Reading the interface between a nanobody and a Clostridium DUF1617 protein

The starting design is a nanobody (VHH) that lays its three CDR loops across the helices of its target, a DUF1617 family protein from Clostridium, while its framework leans on a long target loop. All structures and outcomes here are computed, so experiments might tell a different story.

Target sequence: MKITNRELQSKVQVLGMLSNKQLPVKVSYAIAKNINSINKELKIFETEKMKIIKEYAIKDEHGEPKIKDNKFVFIEGKEEECDKKYNELLDIEVDLDVRGINIDELLNSNVNFTPGELMELDFMILE

Starting design: DVQLVESGGGLVQPGGSLRLSCAASGFIPVLLDMGWFRQAPGKEREFIGAIAILIGKKFYAVSVKGRFTISRDNSKNTLYLQMNSLRPEDTAVYYCAASLGFSIGESAYNYWGQGTLVTVSS

Predicted complex (target, then binder):
């Protein structure tokens, strides 16, 4: 399945919420597998984000990106260029290995879902 | 629903040390960042430091670098702040925060604790 890094963030959020619920074994297993797959991709994303930050941030005495007022301190005039590269990284599509479930397995659970939760789960529902 | 509970605040003399704890529950597999903030009376909330959980990368504000250390116990999903060489200007309510997403150029923290008071006074 092709999915952007931006989309991965919202999907892992919903799957995390669901992992605390009492779900049928097949559904619970699929959620755990998909959380693991998403976390592997997010680790790559975080590594690449850090490279971007290190390219554009002023460094402290230890060679680490300097932070002031909850923000990285960027080289003068470079913040917008950094944001552009960050958004390019967010919009990169990755191939996610998705463990699917049958919609009936979800519908036979006693768990109530909001419309937004169902939309975020659609990526793992087999048709 | 992520729940964050801070502990370890108290009264300490200048030059002293304290260790703050933040226990996280709820969305443990999906927490991506955890951090510490503080707010002194009449001042804006100040970022202290954070850890990017998936890669273990730590960040510190200039005001605390070299004096404060962030650590995390993955087995208990607990974040720590070791505060050394404390000064009266470190007096504040200290907050733990957690994020489900990543940002550059801003801190976007979705969940916050209730805070724990640290007083540095003679």
């Amino acid at each position: 399945m092709k999915i952007t890094n931006r989309e991965l963030q919202s999907k892992v959020q919903v799957l995390g919420m669901l992992s605390n619920k009492q779900l049928p074994v097949k559904v619970s297993y699929a959620i755990a597998k998909n959380i693991n797959s998403i976390n592997k991709e997010l680790k790559i994303f975080e590594t690449e984000k850090m490279k971007i930050i290190k390219e554009y941030a002023i460094k402290d005495e230890h060679g680490e990106p300097k932070i002031k007022d909850n923000k990285f301190v960027f080289i003068e005039g470079k913040e917008e260029e950094c944001d552009k590269k960050y958004n390019e990284l967010l919009d990169i599509e990755v191939d996610l290995d998705v463990r699917g479930i049958n919609i009936d397995e979800l519908l036979n659970s006693n768990v109530n879902f909001t419309p937004g939760e169902l939309m975020e789960l659609d990526f793992m529902i087999l048709e | 629903d992520v729940q964050l509970v801070e502990s370890g605040g108290g009264l300490v003399q200048p030059g002293g040390s304290l260790r703050l704890s933040c226990a996280a529950s709820g969305f443990i597999p999906v927490l991506l960042d955890m951090g510490w903030f503080r707010q002194a009376p009449g001042k804006e909330r100040e970022f202290i430091g954070a850890i990017a959980i998936l890669i273990g990368k730590k960040f510190y504000a200039v005001s605390v670098k070299g004096r404060f250390t962030i650590s995390r116990d993955n087995s208990k999903n607990t974040l720590y702040l070791q505060m050394n060489s404390l000064r009266p200007e470190d007096t504040a309510v200290y907050y733990c925060a957690a994020s489900l997403g990543f940002s550059i150029g801003e801190s976007a923290y979705n969940y916050w604790g209730q805070g724990t008071l640290v007083t540095v006074s003679s």

Numbering runs sequentially along each chain, without an antibody scheme. Target residues are labeled as such, and all others belong to the binder. In CDR1, the backbones of G26 and P29 hydrogen-bond to target N20 and N39. In CDR2, L54 and I55 rest on target L42 and E46, with K57 and F59 also at the interface. CDR3 reaches from target Q9 and Q13 to Y86. Framework F37 and F47 meet target N70, and K65 forms a salt bridge with target D60.

Each mutant is built from and compared with the incumbent, the best design so far.

The first mutant is S107R, in CDR3, where serine only grazes target N70. It is a far better predicted binder and becomes the incumbent. R107 lies against target N70 and hydrogen-bonds to it through the backbone, while E106 gains target K71 and I104 trades target F74 for I52. The new bonds suggest a better seating of CDR3 on the target loop, with no salt bridge involved.

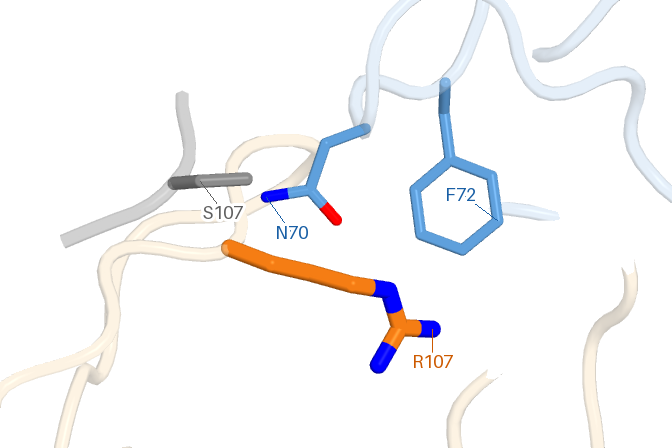
S107R near target N70 and F72, with the old side chain gray, the new one orange and target residues blue. These views use one predicted model apiece and draw its polar contacts as dashes; the text goes by what most predictions agree on, which may be fewer bonds.

Next is F27S + A52N. F27 in CDR1 brushes target G16, S19 and N20, and A52 in CDR2 has no lasting contact. The mutant ranks lower and is dropped. N52 hydrogen-bonds to target E46, while S27 only skims target M17 and N20. The new bond may not repay the cost of stripping water from polar groups, although either substitution could be responsible.

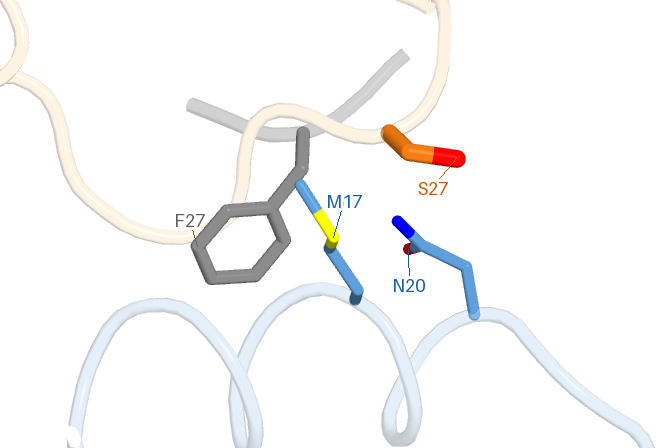
F27S near target M17 and N20, with the old binder laid onto the new pose.

L32T replaces a CDR1 leucine in light contact with target L42 and E46. The change is computed to be unfavorable, so leucine stays. T32 keeps only a faint contact with target E46, which L54 now also meets. The shorter, more polar threonine probably covers this helix face less well.

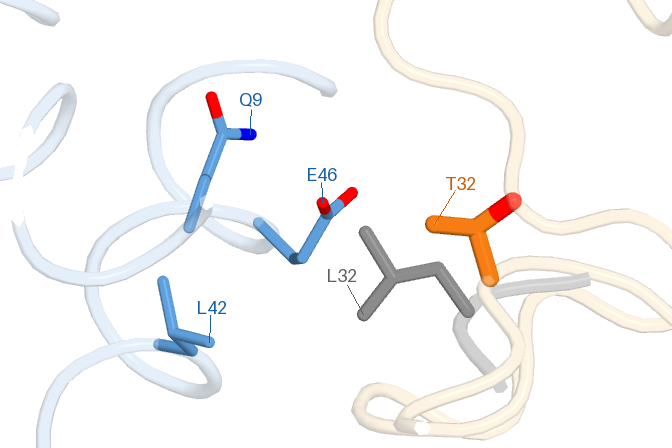
L32T beside target Q9, L42 and E46.

F59T alters a CDR2 ring nestled among target M50, I67 and F72. This mutant ranks far lower and is discarded. It cannot be placed reliably on the target, so its contacts are unknown. Threonine presumably cannot fill the hydrophobic cluster that the ring completes.

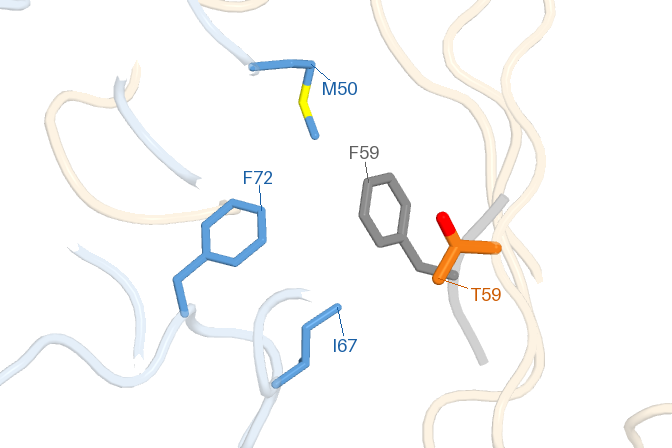
F59T with target M50, I67 and F72.

F27S + L100F changes the ring that brushes target G16, S19 and N20, together with a CDR3 leucine resting on target Q13. The result is a better predicted binder and the new incumbent. S27 sits against target G16 and hydrogen-bonds to its backbone, V30 also reaches that glycine, and F100 stays on target Q13. I104 loses target K49. A small serine may let CDR1 approach the helix, and a ring may cover glutamine more broadly, but neither substitution is tested alone.

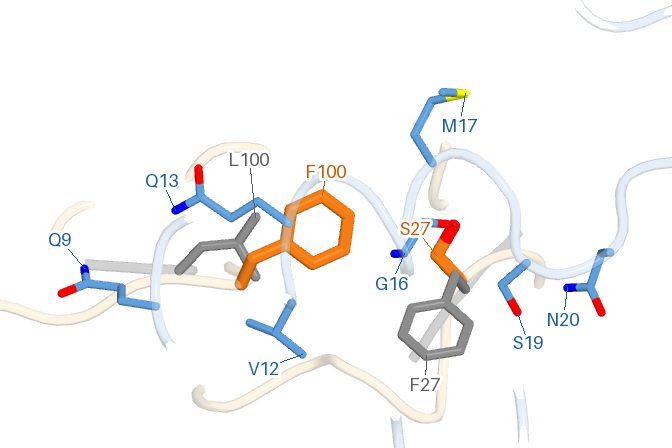
F27S + L100F near target Q13, G16, S19 and N20.

L32T is now made in this background, where leucine lies directly against target L42. It ranks lower, and the incumbent stands. T32 finds no stable partner, S27 loses target G16, and P29 loses its bond to target N39. Leucine may therefore help position the rest of CDR1.

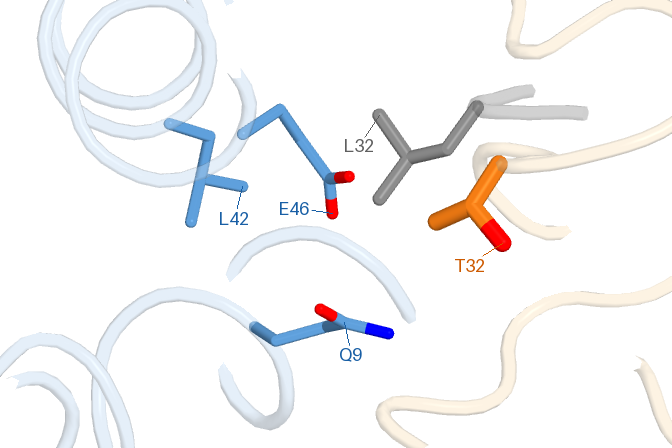
L32T shown with target Q9, L42 and E46.

In L32T + G105A, the leucine on target L42 changes along with a CDR3 glycine whose backbone bonds to that of target F72. The pair is computed to be unfavorable and is not kept. A105 touches target F74 but lacks the backbone bond, and T32 grazes target E46. L54 and K65 gain contacts, yet CDR1 suffers the same losses as with L32T alone, which leaves the effect of alanine uncertain.

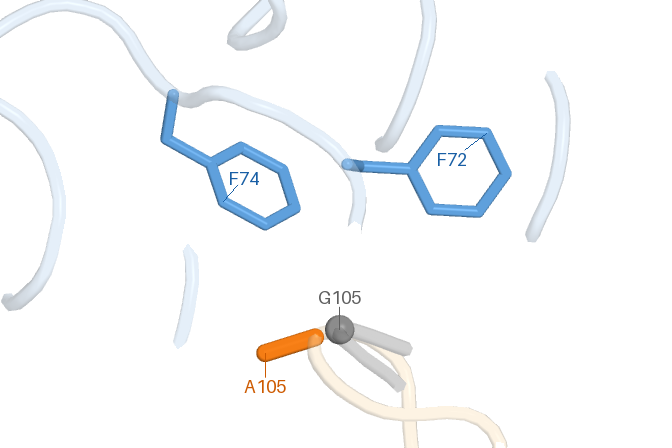
G105A beside target F72 and F74.

K57L removes a CDR2 charge with mixed surroundings: lysine forms a salt bridge with target E64 but lies near the positive target K54. The mutant is a far poorer predicted binder and is rejected. No dependable pose emerges. The salt bridge plausibly matters more than relief from the nearby repulsion.

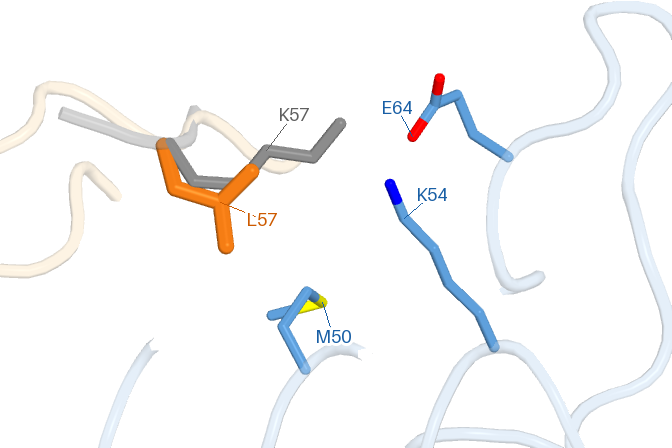
K57L laid onto the earlier design's pose, near target M50, K54 and E64.

G101S adds a side chain to a CDR3 glycine that skims target Q13. It ranks lower, so glycine remains. S101 makes no steady contact, and although I104 regains target K49, CDR1 loses the bonds to target G16 and N39. Glycine may permit a loop shape that a side chain disturbs.

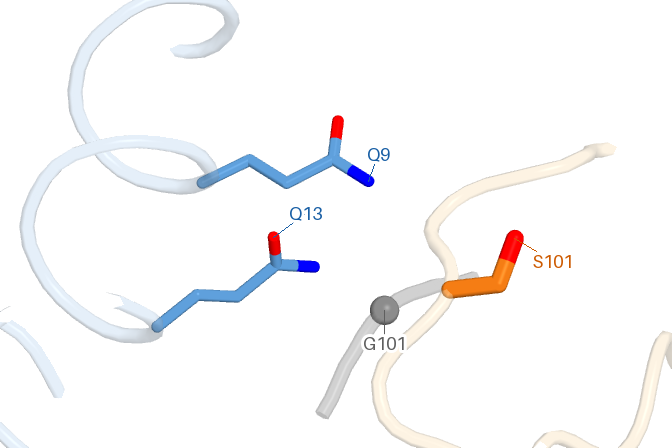
G101S near target Q9 and Q13.

P29M + F102W changes two loops. In CDR1, the P29 backbone bonds to target N39, and in CDR3, F102 currently lies on target Q9, L42, F45 and E46. This mutant ranks higher and takes over as incumbent. M29 keeps the backbone bond and adds target A32 and I35. W102 settles among target E46, K49, M50, I53 and F72, with a hydrogen bond to the glutamate and a backbone bond to the lysine. K57 gains target M50, and S27 bonds to target N20 while easing away from target G16. Flexible methionine suits a nonpolar patch, and tryptophan offers both a broad ring and an NH donor, so either or both may contribute.

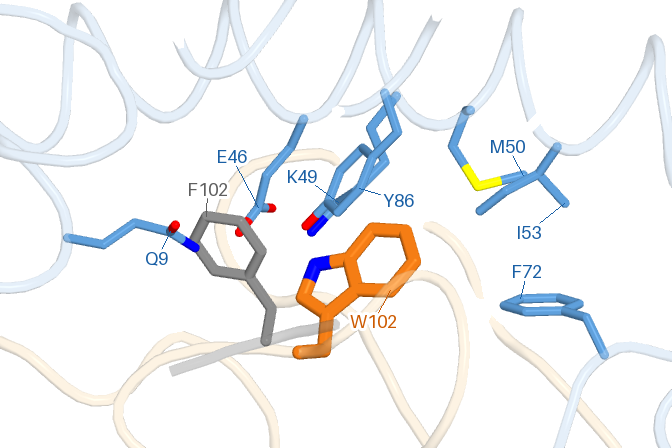
F102W among target E46, K49, M50, I53 and F72.

F59Y adds a hydroxyl to the ring held by target M50, I67 and F72. The substitution is computed to be unfavorable and is set aside. Y59 keeps these partners, but contacts of M29 with target A32 and of K57 with target M50 disappear, as does the hydrogen bond from W102 to target E46. A hydroxyl may fit this nonpolar site poorly and shift the binder.

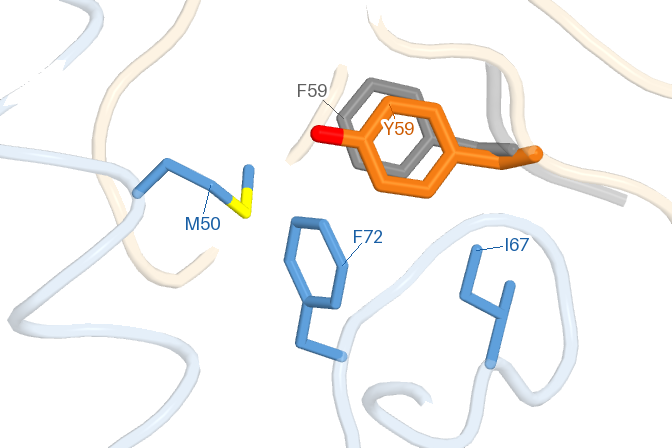
F59Y against target M50, I67 and F72.

L32T + W102F replaces a leucine now just brushing target N39, L42 and E46, and the tryptophan lodged between target E46 and F72. It is a poorer predicted binder, leaving the incumbent in place. T32 has no lasting contact, and F102 has a backbone bond to target Y86 in place of tryptophan's network. I55 gains target M50, while M29 and K57 lose contacts. The smaller ring probably costs something, but L32T has already ranked lower alone.

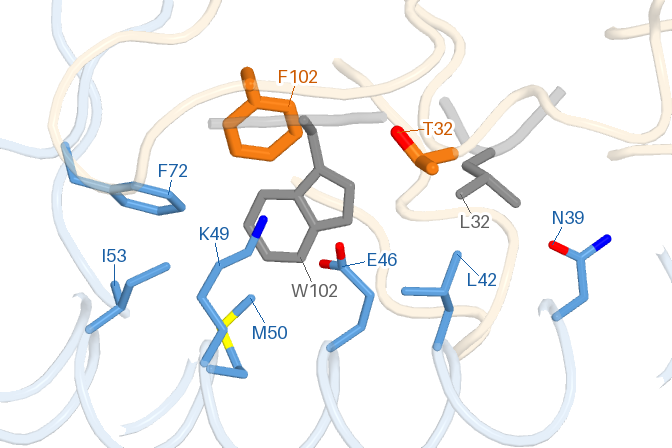
L32T + W102F with target N39, L42, E46, K49 and F72.

L32F puts a ring at the same lightly engaged position by target N39, L42 and E46. The mutant ranks lower and is dropped. F32 does rest on target L42, but M29, K57 and W102 lose the same interactions as with F59Y. With both threonine and phenylalanine disfavored, leucine's size and shape appear to suit this position.

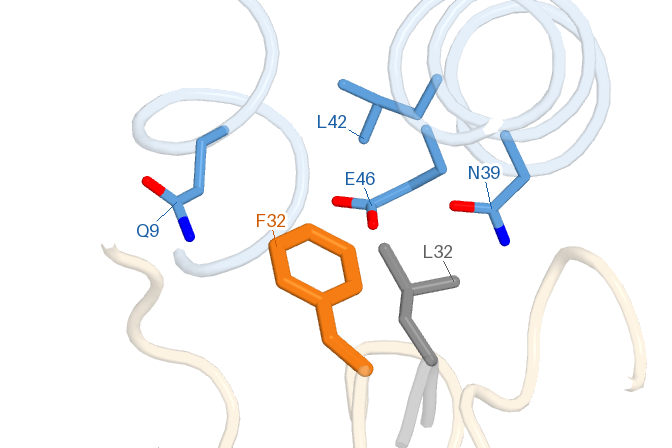
L32F near target Q9, N39, L42 and E46.

L32Y + I55W enlarges both that leucine and the CDR2 isoleucine lying on target E46. The pair is computed to be strongly unfavorable and is discarded. There is no trustworthy pose from which to read contacts. Two large rings may crowd the same helix, though their effects cannot be separated.

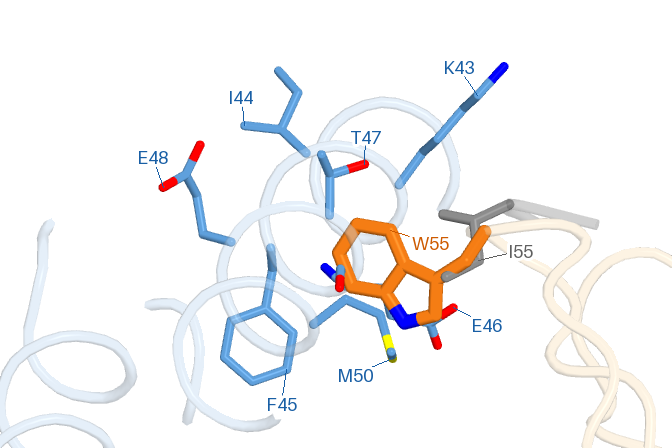
I55W laid onto the earlier design's pose, along target K43 to E48 and M50.

I104V + G105A alters neighbors in CDR3. I104 contacts target K49, I52, I53 and Y86, while G105 now only skims target K71 and F72. The mutant is a poorer predicted binder and is not carried forward. V104 exchanges target I52 for C82, A105 has no steady partner, and W102 loses its hold on target E46 and M50. These small changes may reshape the loop enough to unseat the tryptophan.

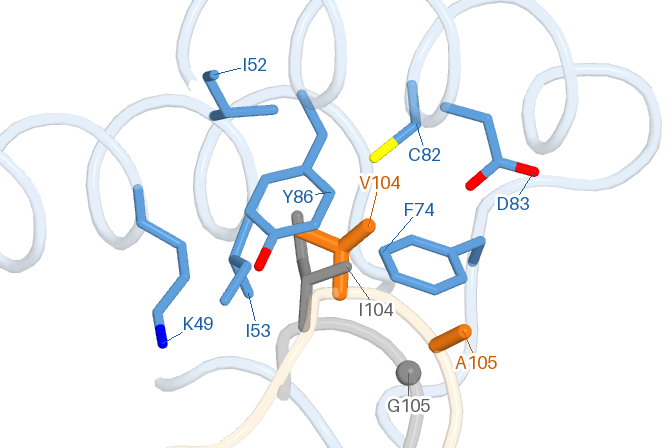
I104V + G105A among target K49, I52, I53, F74, C82 and Y86.

G101R + W102F changes a glycine currently without stable contacts and the tryptophan bonded to target E46 and K49. It ranks lower, and the incumbent holds. R101 merely grazes target Q9, F102 lies on target Q9, F45 and E46, and M29 and K57 again lose contacts. Arginine seems to offer little in return for the lost tryptophan packing.

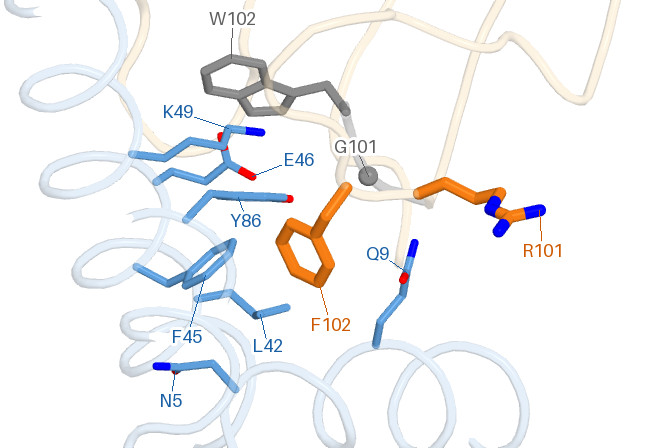
G101R + W102F near target Q9, F45, E46 and K49.

F100N + R107T replaces the ring on target Q13 and the arginine whose backbone bonds to target N70. This mutant ranks far lower and is rejected. N100 makes a backbone bond to target Q13 in place of the packing, and T107 keeps a bond to target N70 but loses the backbone-to-backbone pairing. W102 gains target L42 and F45 and loses its bond to target E46, while M29 and K57 also shed contacts. Loosening both ends of CDR3 may displace the loop, but neither substitution is isolated.

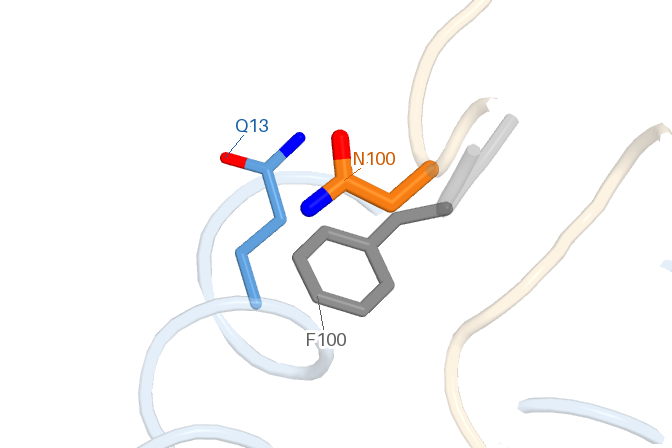
F100N beside target Q13.

The best design overall carries F27S + P29M + L100F + F102W + S107R. It is a far better predicted binder than the start, though its interface is modelled with only moderate confidence.

Final design: DVQLVESGGGLVQPGGSLRLSCAASGSIMVLLDMGWFRQAPGKEREFIGAIAILIGKKFYAVSVKGRFTISRDNSKNTLYLQMNSLRPEDTAVYYCAASFGWSIGERAYNYWGQGTLVTVSS

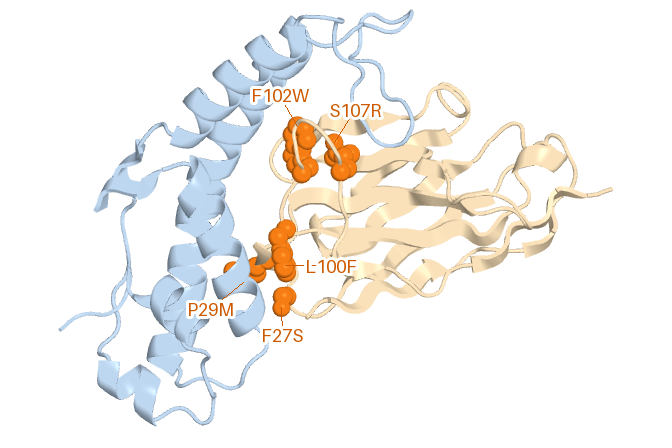
The final complex, with the target pale blue, the binder pale orange and side chains that differ from the start as orange spheres.

Against this target, the predictions favor a hydrophobic center: phenylalanine at 59 on target M50, I67 and F72, tryptophan at 102 reaching from target E46 to F72, and isoleucine at 104 on target I52, I53 and Y86. Along the target loop, they favor lysine at 57 for its salt bridge to target E64, and arginine at 107 with its backbone paired to target N70. On the helices, they favor a small polar serine at 27, a flexible nonpolar methionine at 29 and an aromatic ring at 100, although these, like W102, earn their places only in paired substitutions.

The predictions also favor keeping leucine at 32, glycine at 101 and, less certainly, isoleucine at 55 and glycine at 105. They argue against hydroxyl-bearing residues at 59, losing the charge at 57, and either threonine or aromatic bulk at 32. A new local contact is worth little in these models if it comes at the price of contacts in the other loops.